The starting design was an antibody Fv that sat against a largely helical face of a cell wall protein from Trichodelitschia bisporula. Every structure and binding effect we will look at was computed, and none was measured.

The target sequence: MRFSVTSLLTFSSLAFSLPIEQQPNANPTETAIQQTTRGLKTLSNSLNALTARNADVVSLSSQIMRNGNGLTSIMREGAYQVRRGPDLNVNEALFLTQPVNDMITQTQQTTQSWSASKRIIIGSGGKTVTLNILNDHLAAAAEFSDAMVAKMPALAKSTAQLYGTRAKMLIETAINEFKRS

The starting design: VH: DVQLQESGPSLVKPSQTLSLTCSVTGDAYLFLDLSWIRKFPGNRLEYMGYVDIIGNAYYNPSLKSRISITRDTSKNQYYLDLNSVTTEDTATYYCANNLGEYWGQGTLVTVSA VL: DIVLTQSPATLSVTPGNSVSLSCRASQSVSSALHWYQQKSHESPRLLIKFATTRESGIPSRFSGSGSGTDFTLSINSVETEDFGMYFCQQMYYQTYTFGGGTKLEIK

Binder residues carry H: or L: for the heavy or light chain, numbered sequentially along each chain rather than by an antibody scheme; residues without a prefix are the target's.

In CDR-H1, H:Leu30 rested on Leu94, while H:Phe31 lay among Val90, Ala93, Leu94, Thr97, Leu155 and Ala156 and made a backbone hydrogen bond to Thr159. CDR-H2 reached Thr97, Asn101 and Tyr163, and CDR-H3 met Ser158. The light chain ran along the helix from Gln161 to Glu172. Each variant was compared with the reference, meaning the best design up to that point.

We begin in CDR-L2 with L:F50K, which was predicted to weaken binding greatly. L:Phe50 had rested against Gln161 and Thr165, and with lysine there the complex could not be placed reliably. A flexible, charged chain may have been a poor substitute for that broad ring.

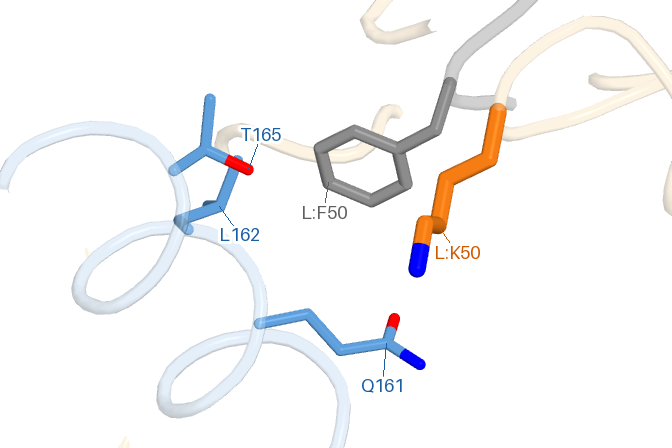
L:F50K beside Gln161, Leu162 and Thr165, with the old side chain in gray, the new one in orange and the target's residues in blue. Each close-up shows one of several predicted models, with close polar atoms joined by dashes; the text follows the consensus of the predictions, so the two can differ.

In CDR-H1, H:D27S left predicted binding about where it was. The aspartate had only grazed Leu155, and serine did the same, so the negative charge seemed to contribute little.

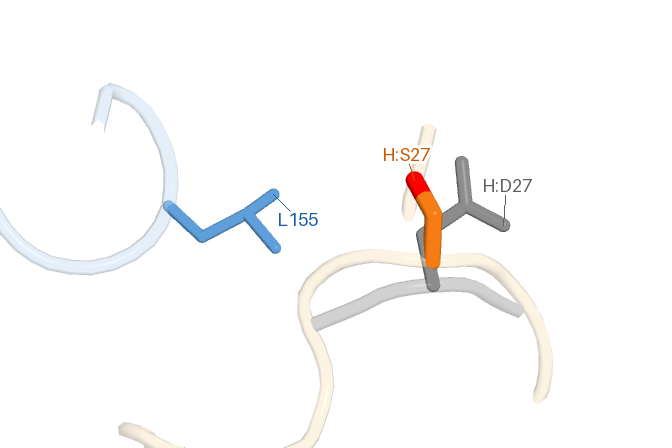
H:D27S next to Leu155.

H:D27N, at the same position, performed on a par with the reference in silico. Asparagine kept the shape of aspartate without its charge and made no lasting contact with the target. Even the light touch on Leu155 appeared dispensable.

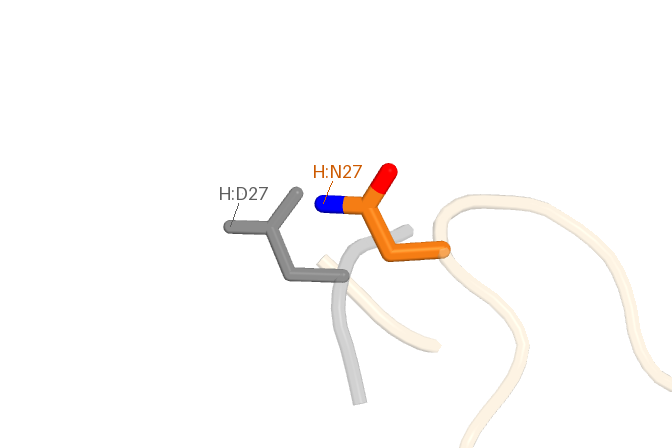
H:D27N, with no target residue close enough to be drawn.

The pair H:Y50W + L:K49F underperformed in silico. In CDR-H2, tryptophan skimmed Arg166 just as tyrosine had, while the framework phenylalanine lost the lysine's faint contact with Ser158. Elsewhere, L:Tyr92 gained a hydrogen bond to Thr173, but H:Leu99 lost its packing against Ser158, and L:Phe50 its packing against Gln161. The new rings may have shifted the fit, though we cannot say which was responsible.

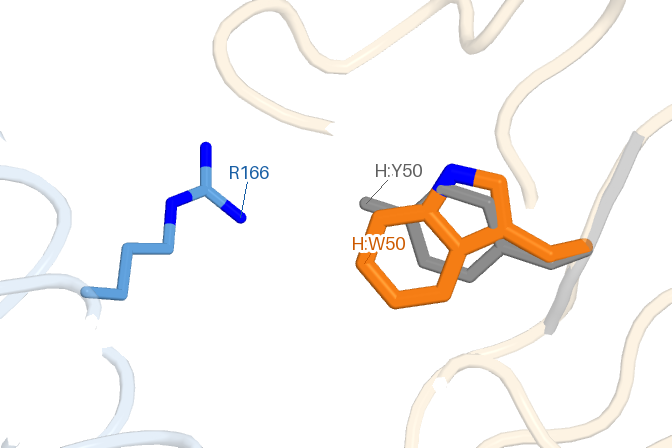
H:Y50W near Arg166, with the old binder laid onto the new pose.

With L:Y92K, in CDR-L3, predicted binding hardly moved. Lysine lay against Met169 as tyrosine had, presumably using the hydrocarbon part of its side chain. That contact did not seem to require a ring.

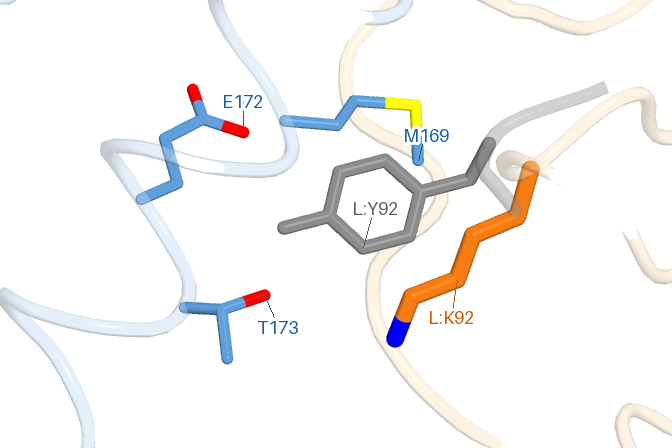
L:Y92K with Met169, Glu172 and Thr173.

H:D33Y + H:E101L underperformed by a wide margin in silico. H:Asp33, in CDR-H1, had sat at the fringe of Thr159, Leu162 and Tyr163, and H:Glu101, in CDR-H3, had hydrogen-bonded to Ser158. The variant had no dependable pose. Tyrosine may have crowded its site, and leucine could not form the glutamate's side-chain bond; either could have mattered.

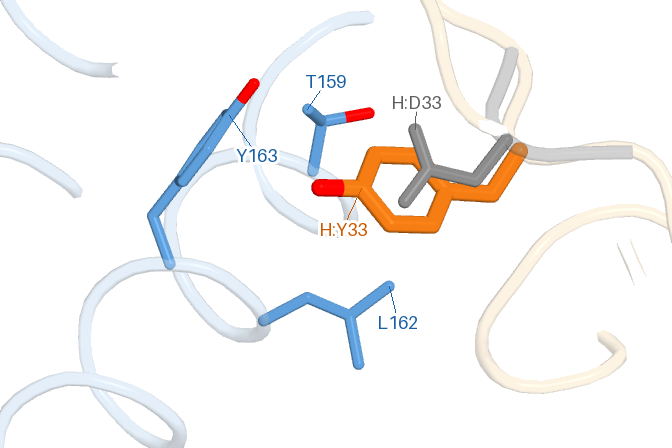
H:D33Y with Thr159, Leu162 and Tyr163.

Back on the light chain, L:K49F + L:F50Y was predicted to weaken binding severely. The original residues had brushed Ser158 and leaned on Gln161 and Thr165, and no trustworthy arrangement emerged to show what replaced those contacts. Tyrosine adds only a hydroxyl to phenylalanine, but we cannot separate its effect from that of losing the neighboring lysine.

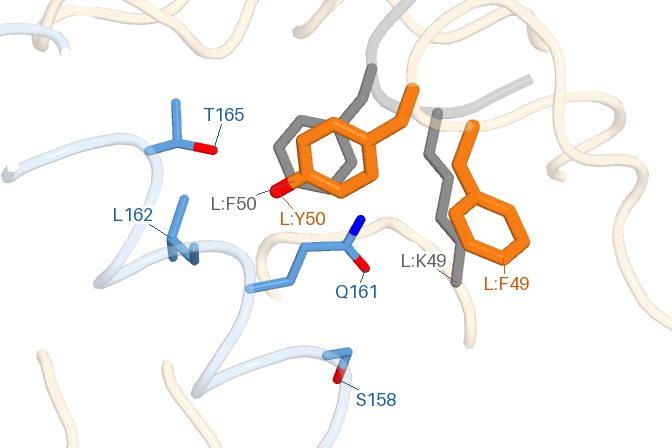
L:K49F + L:F50Y with Ser158, Gln161, Leu162 and Thr165.

Trimming CDR-H3 with H:L99A made no appreciable difference to predicted binding. Leucine had pressed against Ser158, whereas alanine only just reached Ser158 and Leu162. A large nonpolar group apparently gained little from that small, polar partner.

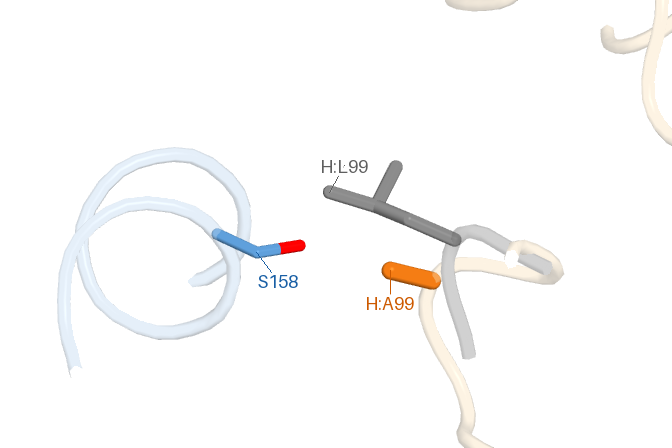
H:L99A beside Ser158.

For H:A28G + L:Y96D, the prediction was much weaker binding. H:Ala28, in CDR-H1, had lightly touched Leu155, and L:Tyr96, in CDR-L3, had lightly touched Leu162. The variant's pose was too uncertain to read, and such faint contacts do not explain the loss. Glycine could have loosened its loop, or aspartate could have put a charge in nonpolar surroundings.

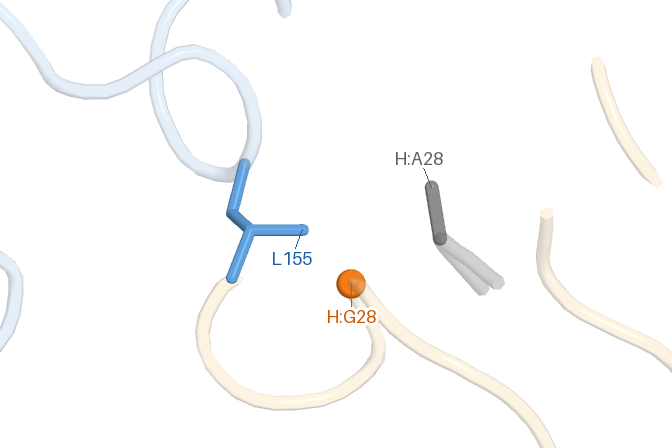
H:A28G near Leu155.

H:L30A, in CDR-H1, roughly matched the reference in silico. Close packing against Leu94 dwindled to a glancing contact, which suggested that this leucine carried little of the interface.

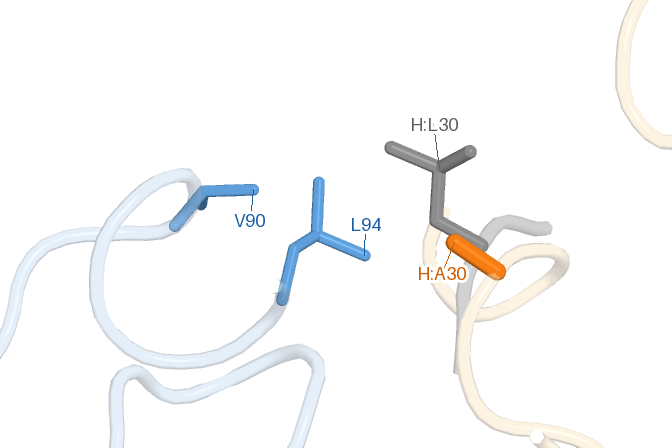
H:L30A with Val90 and Leu94.

In CDR-H2, H:I54P was predicted to weaken binding. Isoleucine had lain against Asn101, while proline sat against Thr97 and Gln98. In addition, H:Phe31 lost its packing with Thr97, and H:Ile53 its packing with Tyr163. Proline restricts the backbone, so it may have reshaped the loop at its neighbors' expense.

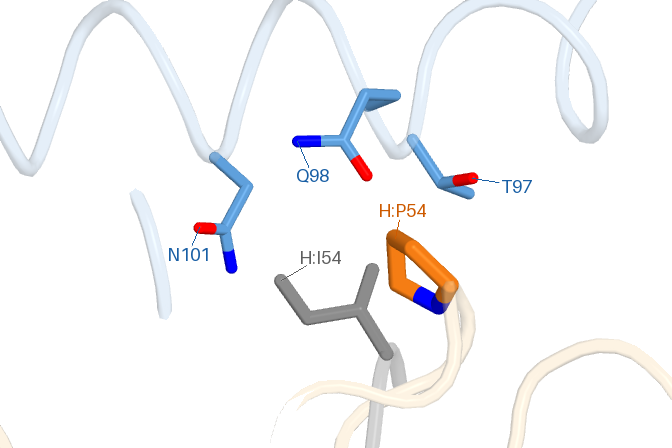
H:I54P with Thr97, Gln98 and Asn101.

H:D33E outperformed the reference in silico. Aspartate had only skirted Thr159, Leu162 and Tyr163. Glutamate packed against Tyr163, hydrogen-bonded to it and formed a salt bridge with Arg166. One more methylene apparently brought the same charge within reach of its partners.

The light chain adjusted too: L:Tyr92 gained packing against Thr165, Lys168 and Glu172, while L:Ser30 lost a hydrogen bond to Glu172 and L:Phe50 lost its packing with Thr165. This variant became the reference, carrying H:Glu33 forward.

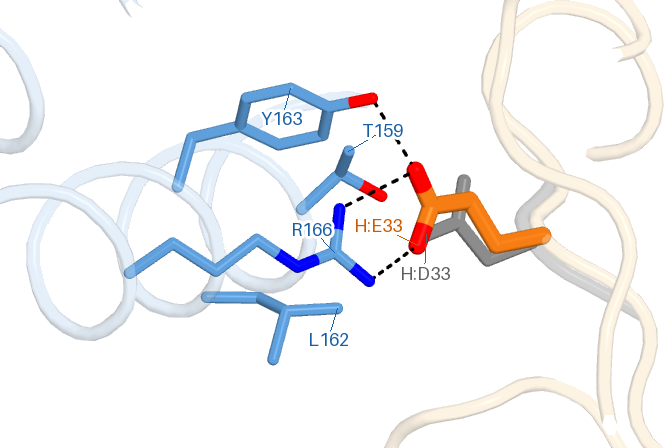
H:D33E with Thr159, Leu162, Tyr163 and Arg166.

On that background, H:I53T + H:N98Q left predicted binding essentially level. In CDR-H2, threonine exchanged isoleucine's packing against Thr97 and Tyr163 for hydrogen bonds to Asn101 and Tyr163. In CDR-H3, glutamine rested on Leu162 as asparagine had. Meanwhile, H:Asp52 lost its hydrogen bond to Asn101, L:Met91 its packing with Leu162, and L:Tyr92 its packing with Lys168. The gains and losses may simply have cancelled, and neither change was kept.

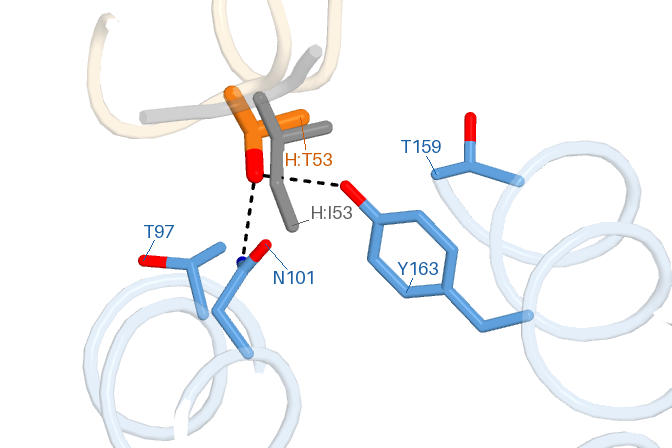
H:I53T with Thr97, Asn101, Thr159 and Tyr163.

H:F31L + L:Q94P was predicted to strengthen binding greatly. Leucine kept the contacts with Ala93, Leu94 and Ala156 and the backbone bond to Thr159, but gave up the ring's packing against Val90, Thr97 and Leu155. Other residues stepped in: H:Ala28 met Val90, and H:Val2 and H:Leu32 met Leu155. In CDR-L3, proline grazed Met169 where glutamine had grazed Arg166. H:Leu30 lost its packing with Leu94, as did L:Tyr92 with Lys168 and Glu172.

The smaller side chain may have let CDR-H1 settle more snugly, and proline may have steadied CDR-L3. Since neither change was tried alone, the credit belonged to the pair, and both went into the new reference.

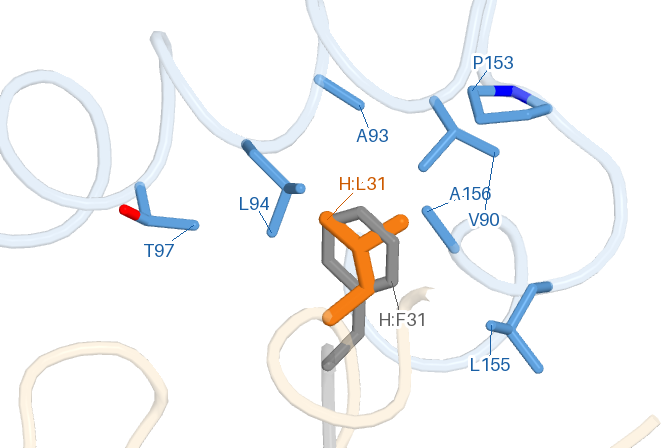
H:F31L among Val90, Ala93, Leu94, Thr97, Pro153, Leu155 and Ala156.

H:E33M + L:F50L strongly underperformed that reference in silico. Methionine lay against Thr159, Leu162 and Tyr163, but without glutamate's hydrogen bond to Tyr163 or its salt bridge to Arg166. On the light chain, leucine only brushed Gln161 and Thr165, where phenylalanine had sat firmly against Gln161. H:Leu30 regained Leu94, while H:Tyr50 lost its packing with Arg166. Nonpolar contact probably could not replace the charge pairing, although the missing ring may also have contributed.

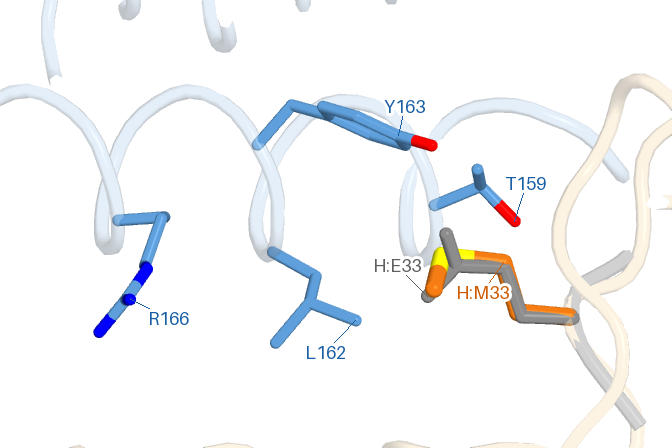
H:E33M with Thr159, Leu162, Tyr163 and Arg166.

The best design overall was therefore the starting Fv with H:F31L + H:D33E + L:Q94P. It far outperformed the start in silico, and its interface was predicted with confidence.

The final design: VH: DVQLQESGPSLVKPSQTLSLTCSVTGDAYLLLELSWIRKFPGNRLEYMGYVDIIGNAYYNPSLKSRISITRDTSKNQYYLDLNSVTTEDTATYYCANNLGEYWGQGTLVTVSA VL: DIVLTQSPATLSVTPGNSVSLSCRASQSVSSALHWYQQKSHESPRLLIKFATTRESGIPSRFSGSGSGTDFTLSINSVETEDFGMYFCQQMYYPTYTFGGGTKLEIK

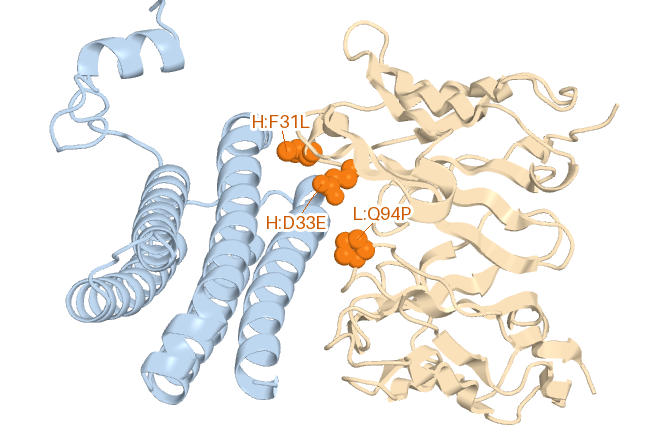
The whole final complex, with the target in pale blue, the binder in pale orange and the side chains that differ from the start as orange spheres.

So what did this target want from a binder? The predictions favored an acidic side chain long enough to reach Tyr163 and Arg166, as H:Glu33 did, with H:Tyr50 and L:Tyr96 also hydrogen-bonding to that arginine. They favored nonpolar cover for the patch around Val90, Ala93, Leu94, Leu155 and Ala156, shared among H:Leu31 and nearby aliphatic residues, in combination with L:Pro94. Around these, the best design kept H:Ile54 against Thr97, Gln98 and Asn101, H:Phe-free polar contacts from H:Asp52 to Asn101 and H:Glu101 to Ser158, L:Phe50 against Gln161, and CDR-L3 packing along Leu162, Thr165 and Met169.

H:Asp27, H:Leu30, H:Leu99 and L:Tyr92 tolerated the replacements tried. The predictions argued most directly against lysine in place of L:Phe50 and proline in place of H:Ile54. They also counseled caution about any replacement of L:Phe50, phenylalanine in place of L:Lys49, and removing the acid from H:Glu33 or H:Glu101, though most of that evidence came from paired changes.